Researcher: The target is Apoptogenic protein 1, mitochondrial, from Blattoidea.

Target sequence: MIGPPDPISNLRPVAYHVPRNEHEIEKEFRVRREEVQKWNETFWTKHNKSFIKERKEFIAANLPPNESAGTGKQTLTADEMSVFYKTFLDKNWKVHVQYNAEWYWKNIGLVIFALRVKIFKIKQRLMSDSQ

Starting minibinder: DEDEFKEMIEAFKDDEESLFLMGMMYGGQYDDDDEDLYLAILSALKKISGPDSPNVKLLEARFKIRKLINAVANDDDEEFFEVLREF

Predicted starting complex, target first:
Amino acid sequence: MIGPPDPISNLRPVAYHVPRNEHEIEKEFRVRREEVQKWNETFWTKHNKSFIKERKEFIAANLPPNESAGTGKQTLTADEMSVFYKTFLDKNWKVHVQYNAEWYWKNIGLVIFALRVKIFKIKQRLMSDSQ
Amino acid sequence: DEDEFKEMIEAFKDDEESLFLMGMMYGGQYDDDDEDLYLAILSALKKISGPDSPNVKLLEARFKIRKLINAVANDDDEEFFEVLREF
Repeated sequence: MIGPPDPISNLRPVAYHVPRNEHEIEKEFRVRREEVQKWNETFWTKHNKSFIKERKEFIAANLPPNESAGTGKQTLTADEMSVFYKTFLDKNWKVHVQYNAEWYWKNIGLVIFALRVKIFKIKQRLMSDSQ
Repeated sequence: DEDEFKEMIEAFKDDEESLFLMGMMYGGQYDDDDEDLYLAILSALKKISGPDSPNVKLLEARFKIRKLINAVANDDDEEFFEVLREF
């Protein structure tokens, strides 16, 4: 009775044939990239919802009550809207500075990982070609 | 949403500080489809400050950082070296 099935290692018949360091760096790069993308999407989803809500409230508070039939969905002038845009940027100045500092910190780290991945891949190709 | 960004760019066409903050916050935040908005902000900022101002250079660096990361993620050696060469 022999019975050990081959399917167990079929998932990984190369379980330890793969150079460990290169695969772990590639996995780490993907994991880190996904974490930064999720962080960025979470921030912008919240921030844009706040921006859109506050813009609608500003327009509603400052729009003459439908005095023009064609203004059903707009329609402050560019000068009137610039008041809102400037106020929103000034109110959120600290949030924007903090986000940008963290954005650069996270993305510079990704560049460093990307360079490490690239260097290992180039070295691996050169060693293969030197036969 | 695209019309909203264009309205903001026009509202701030003479305000370098506001355009710079818009470029830092909104340019390139999602994917390459936002590239047109980033380029519009960059163009407006260049008209105010010139192509060599520190604010223009910082915004260009932001875009290059994303392109380099994506080139490695896509295993695109030609794009990777092209981005490095532009430095």

All structures and binding outcomes here are computed predictions, not measurements.

What does F12L+E35L do to the binder?

Modeller: Binder F12, in helix 1, lies against target Y85, K86 and L89, while E35, in binder helix 3, has no lasting contact. Predicted binding is stronger, so this design becomes the reference, the one to build on and compare against. L12 keeps Y85 and K86, and L35 stays off the target. Position 12 is the likelier contributor, but the two substitutions are not separated.

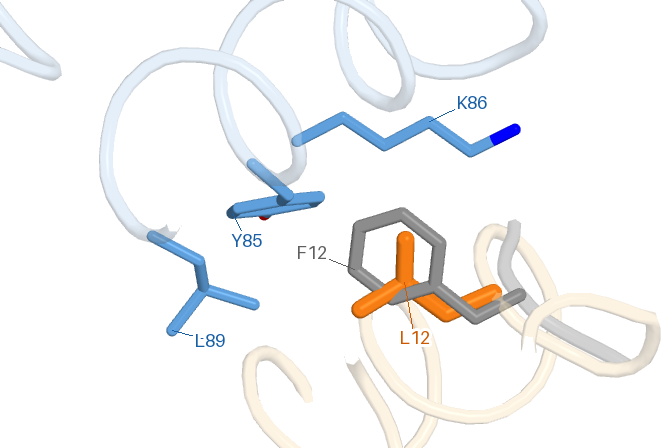
F12L beside target Y85, K86 and L89, with the old side chain gray, the new one orange and target residues blue. Dashes in these pictures mark polar contacts in a single prediction; only those that persist from model to model count as bonds in the text.

Researcher: What about R66Q, in helix 4?

Modeller: R66 rests on target W103 and hydrogen-bonds to N107. The substitution reduces predicted binding. Glutamine only grazes W103 and loses the hydrogen bond, probably because it cannot match arginine's reach in this pose.

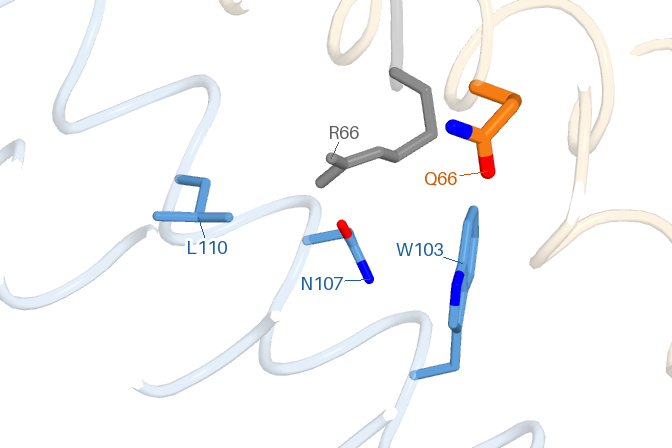
R66Q with target W103, N107 and L110.

Researcher: And S53N?

Modeller: S53 sits in a binder loop with no steady partner on the target. Predicted binding is essentially unchanged, so serine stays. Asparagine finds no partner either, which may be why exchanging these small polar residues matters little.

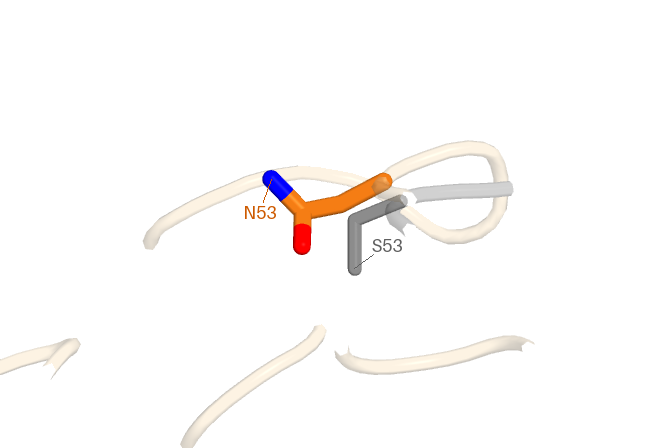
S53N, with no target residue close enough to draw.

Researcher: How does L12N fare?

Modeller: L12 contacts target Y85 and K86, and replacing it weakens predicted binding. Asparagine merely brushes those residues and L89. It is close to leucine in size but polar, so this spot seems to prefer a hydrophobic side chain against the tyrosine ring and the lysine's carbon chain.

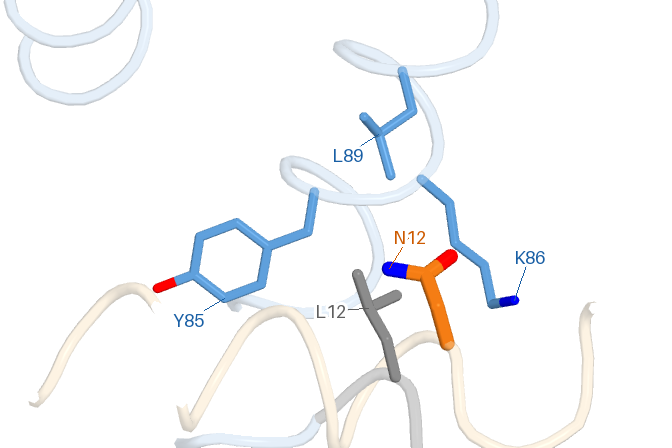
L12N with target Y85, K86 and L89.

Researcher: What happens with E7D+D75K?

Modeller: E7, in helix 1, forms a salt bridge with target R55 and both touches and hydrogen-bonds to Y85. Binder loop residue D75 pairs with target K121. Predicted binding is much weaker. D7 hardly reaches Y85 and loses R55, while K75 has no stable contact. Shortening one acid and reversing the other's charge could each be costly, and this design cannot divide the blame.

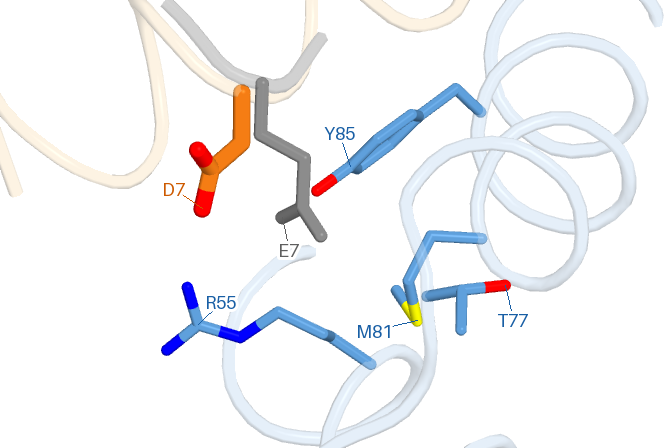
E7D with target R55, T77, M81 and Y85.

Researcher: What does R62L do in helix 4?

Modeller: R62 hydrogen-bonds to target N100 and lies along W103. With leucine, predicted binding is reduced. L62 touches target Y104 instead, while binder M24 and the L58 backbone lose their contacts with that tyrosine. Leucine's side chain cannot hydrogen-bond, and its new packing apparently does not compensate.

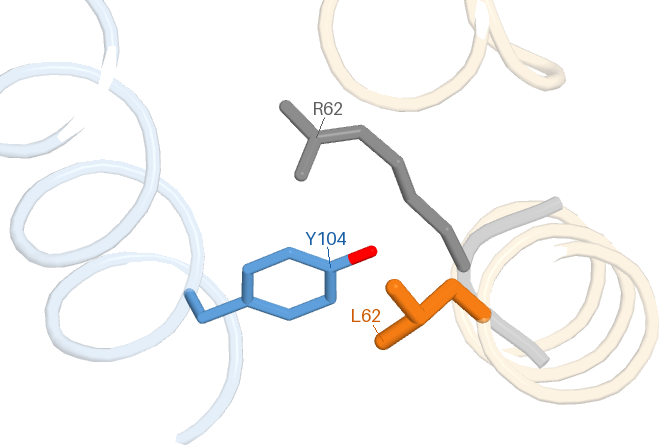
R62L near target Y104, with the old binder laid onto the new pose.

Researcher: And R62H, replacing the same arginine against target N100 and W103?

Modeller: Predicted binding is about the same, and the reference keeps arginine. The binder shifts, with H62 leaning on target Y104 and hydrogen-bonding to it. Set beside leucine, this suggests that a hydrogen-bonding side chain is useful here, even with a different partner.

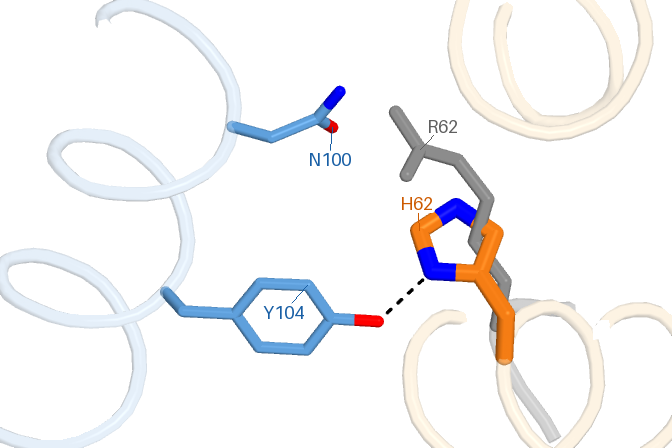
R62H with target N100 and Y104, the old binder overlaid on the new pose.

Researcher: How about R62M+I65V?

Modeller: Besides R62, this changes I65, a turn along helix 4, which contacts target Y104 and N107. The pair gives weaker predicted binding. M62 keeps target W103 but lacks the N100 hydrogen bond, and V65 touches W103 and N107. That fits a preference for hydrogen bonding at 62, though the smaller valine may also contribute.

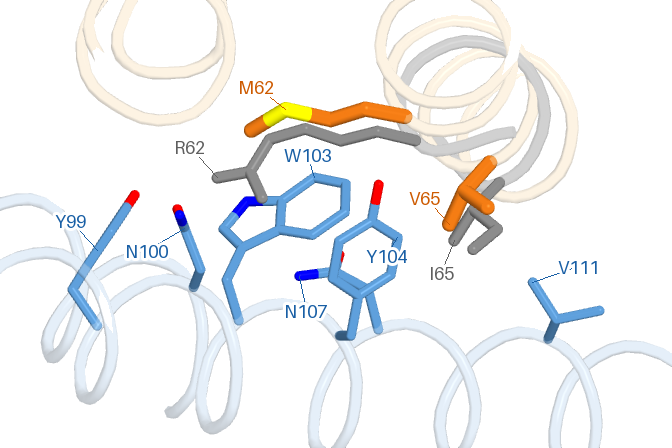
R62M+I65V with target Y99, N100, W103, Y104, N107 and V111.

Researcher: What does D75T do?

Modeller: It replaces the aspartate paired with target K121. Predicted binding is greatly reduced, and the binder's placement is too uncertain to describe new contacts. Threonine is uncharged, so losing the salt bridge is a plausible cause, consistent with the design containing D75K.

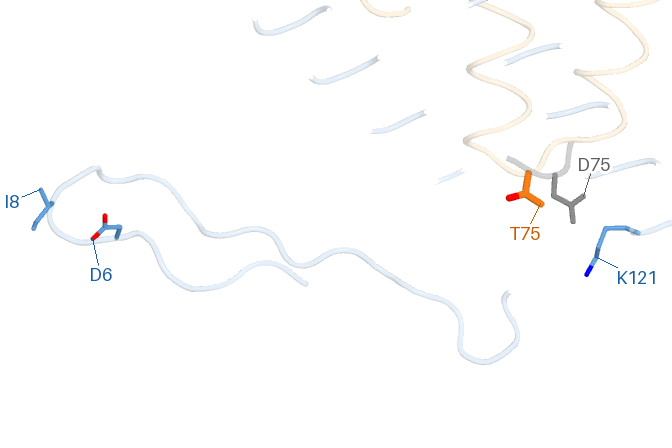
D75T with target D6, I8 and K121.

Researcher: And I69G?

Modeller: I69, in helix 4, nestles among target F29, R33, N107, L110 and V111. Predicted binding becomes far weaker, and no reliable pose emerges. Glycine removes the side chain from a largely hydrophobic patch and tends to destabilize helices, so both effects may be involved.

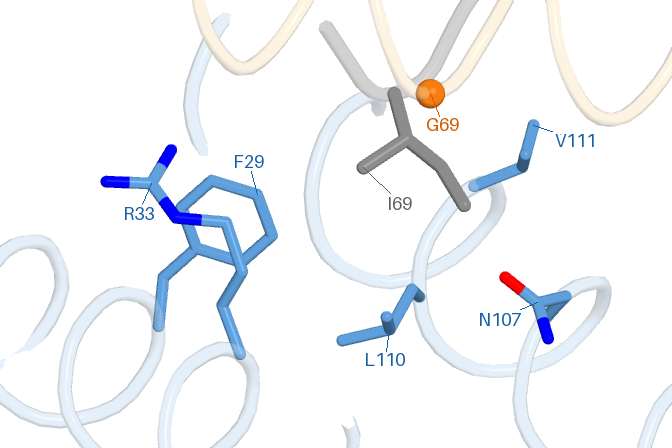
I69G with target F29, R33, N107, L110 and V111.

Researcher: What about L21K, in helix 2?

Modeller: L21 makes no consistent contact with the target. Predicted binding is improved, and this design becomes the reference. K21 forms a salt bridge with target D90 and lies against W93. Lysine seems to suit both, offering a charged tip to the acid and a carbon chain to the ring. The pose also shifts: binder M22 meets target L89, and binder M24 leaves target N100 and Y104 for W93.

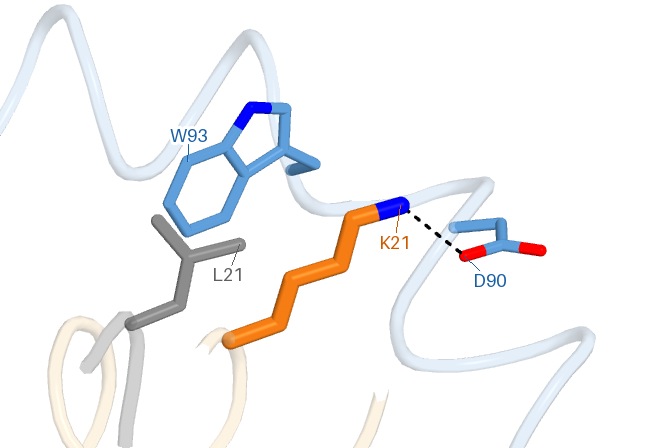
L21K with target D90 and W93.

Researcher: How does E7Q+M25I compare?

Modeller: E7 still engages target R55 and Y85, and M25, in binder helix 2, now touches target L89, W93 and H96. This design has weaker predicted binding. Q7 only skims its former partners, while I25 keeps W93 and H96 and trades L89 for target W44. Losing the charge at 7 is a reasonable explanation, but the branched isoleucine cannot be ruled out.

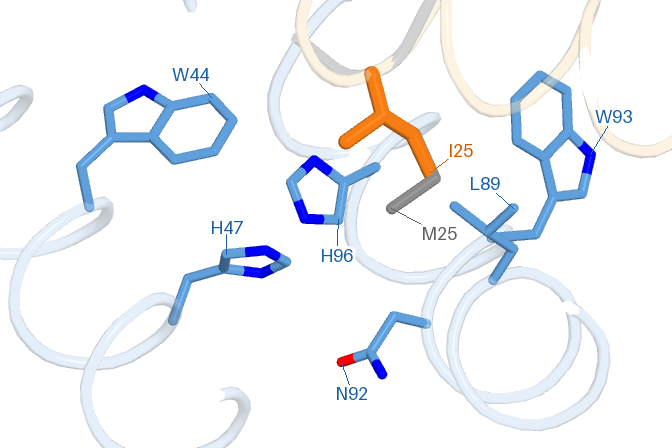
M25I with target W44, H47, L89, N92, W93 and H96.

Researcher: What happens with A73I?

Modeller: A73, in helix 4, touches target L110. Predicted binding is stronger, making this the new reference. I73 retains L110 and reaches target R33, N107 and V111, and binder N74 gains a hydrogen bond to R33. The larger hydrophobic side chain probably fills space that alanine leaves open.

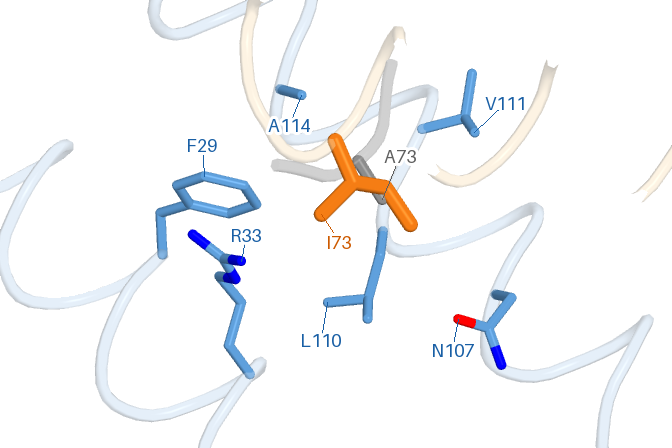
A73I with target F29, R33, N107, L110, V111 and A114.

Researcher: And A11K+D15G?

Modeller: A11, in helix 1, fits against target A78, S82 and Y85, and binder loop residue D15 pairs with target K86. Together the substitutions sharply reduce predicted binding. K11 forms a salt bridge with target D79 but gives up alanine's packing, and G15 has no steady partner. The pose shifts, and binder E7 loses target R55. Crowding at 11 and the missing acid at 15 may each outweigh the new charge pair.

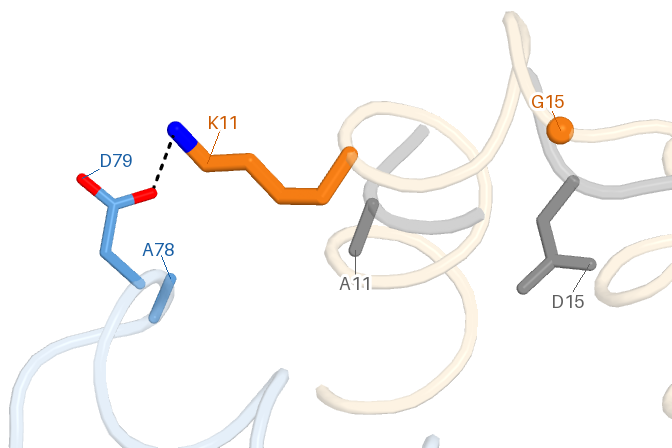
A11K+D15G with target A78 and D79, the old binder laid onto the new pose.

Researcher: What does K21S do?

Modeller: K21 engages target D90 and W93. With serine, predicted binding is much weaker. S21 makes only glancing contact with target L89 and W93, the salt bridge disappears, and the binder shifts, taking its M24 off W93. Neither serine nor the original leucine pairs with D90, which suggests that length and positive charge together make lysine useful.

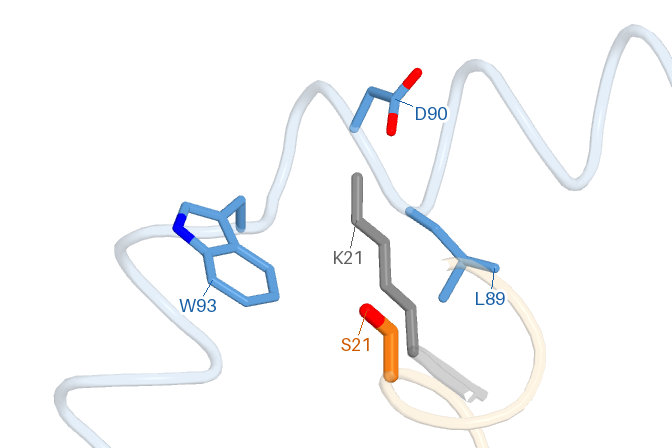
K21S with target L89, D90 and W93.

Researcher: How about Q29A?

Modeller: This binder loop glutamine rests against target W44 and hydrogen-bonds to Y99. Predicted binding is roughly unchanged, and Q29 stays. Alanine keeps neither interaction, so the contacts do not explain why the substitution is tolerated.

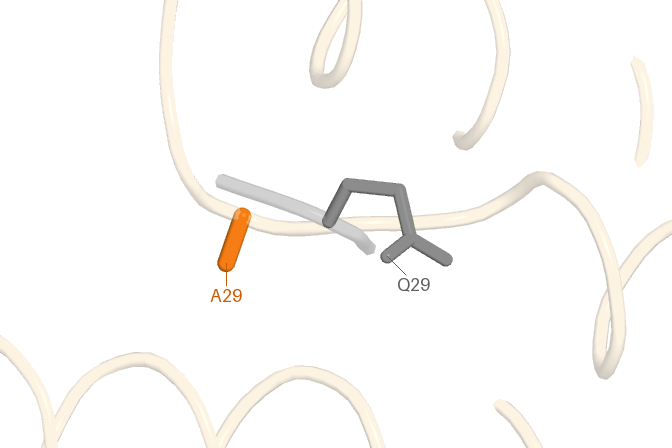
Q29A, with the old binder overlaid on the new pose and no target residue near enough to draw.

Researcher: And N74D?

Modeller: N74, at the end of helix 4, hydrogen-bonds to target R33. There is little change in predicted binding, so the reference stands. D74 makes a salt bridge with the same arginine. The added attraction may be offset by the cost of drawing a charged group away from water.

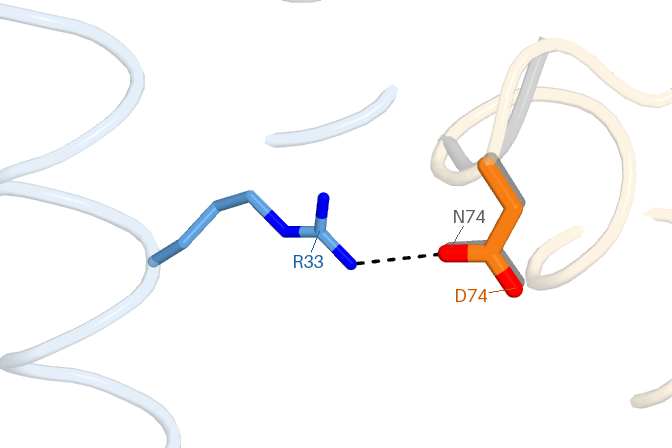
N74D with target R33.

Researcher: What about R66S?

Modeller: In the current pose, R66 hydrogen-bonds to target N100 and lies against W103 and Y104. Predicted binding holds about level, and arginine is retained. Serine gives up those contacts but hydrogen-bonds to Y104. That replacement bond, which glutamine lacks in R66Q, may account for the difference, although the two designs start from different references.

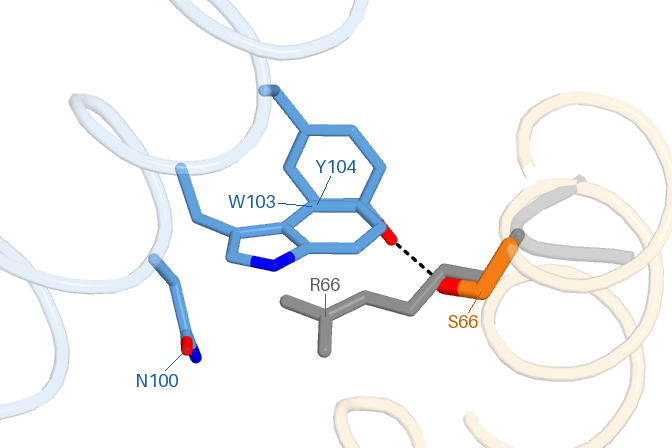
R66S with target N100, W103 and Y104.

Researcher: What does D31E do?

Modeller: D31 is in a binder loop without a persistent target contact. Predicted binding is practically unchanged, and the substitution is not kept. Glutamate has the same charge and also finds no steady partner, so its extra length appears to add nothing.

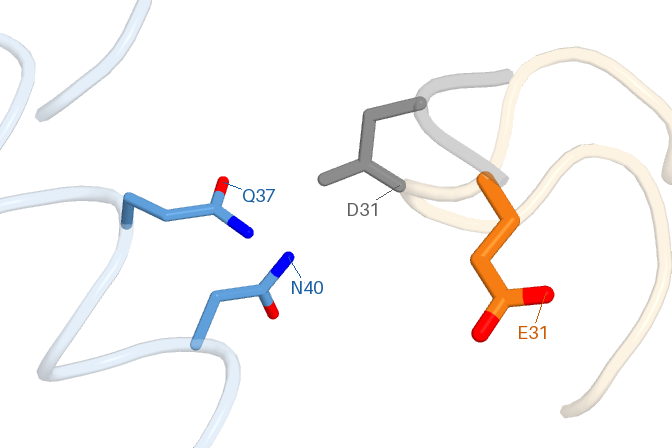
D31E with target Q37 and N40.

Researcher: Which design comes out best overall?

Modeller: The one carrying F12L+L21K+E35L+A73I. Its predicted binding is much stronger than the starting binder's, and its interface is modelled with confidence.

Final sequence: DEDEFKEMIEALKDDEESLFKMGMMYGGQYDDDDLDLYLAILSALKKISGPDSPNVKLLEARFKIRKLINAVINDDDEEFFEVLREF

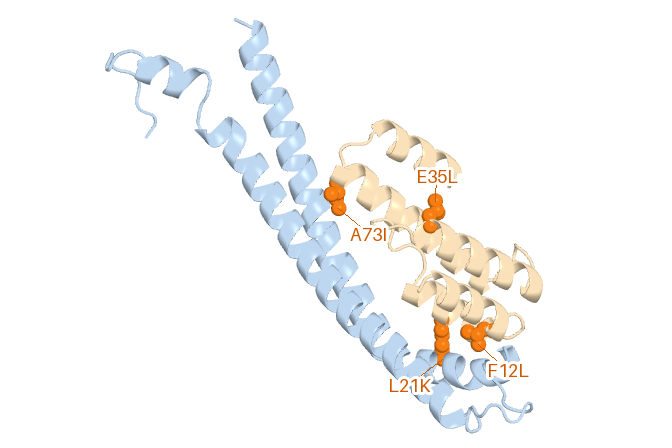
The final complex, with the target pale blue, the binder pale orange and side chains that differ from the start as orange spheres.

Researcher: What does this target want from a binder?

Modeller: The predictions favor hydrophobic packing from binder helices 1, 2 and 4, supported by well-placed charges. The clearest single-substitution evidence supports leucine over asparagine at 12 against target Y85, lysine at 21 for target D90 and W93, and isoleucines at 69 and 73 around target N107 and V111. It also supports a hydrogen-bonding side chain at 62, near target N100, and an acid at 75, which pairs with target K118 in the final pose.

Less certainly, because the substitutions come in pairs, the predictions favor glutamate at 7 for target R55 and Y85, a small residue at 11, aspartate at 15 for target K86, and methionine at 25 against target L89, W93 and H96. Binder positions 29, 31, 53 and 74 tolerate the substitutions tried, while tolerance at 66 may depend on the replacement or the pose.

The predictions argue against stripping away hydrophobic side chains that pack on the target, making position 62 nonpolar, or removing the charge at 21 or 75. A new salt bridge alone does not ensure stronger predicted binding; it appears most useful when the same side chain also packs against the target.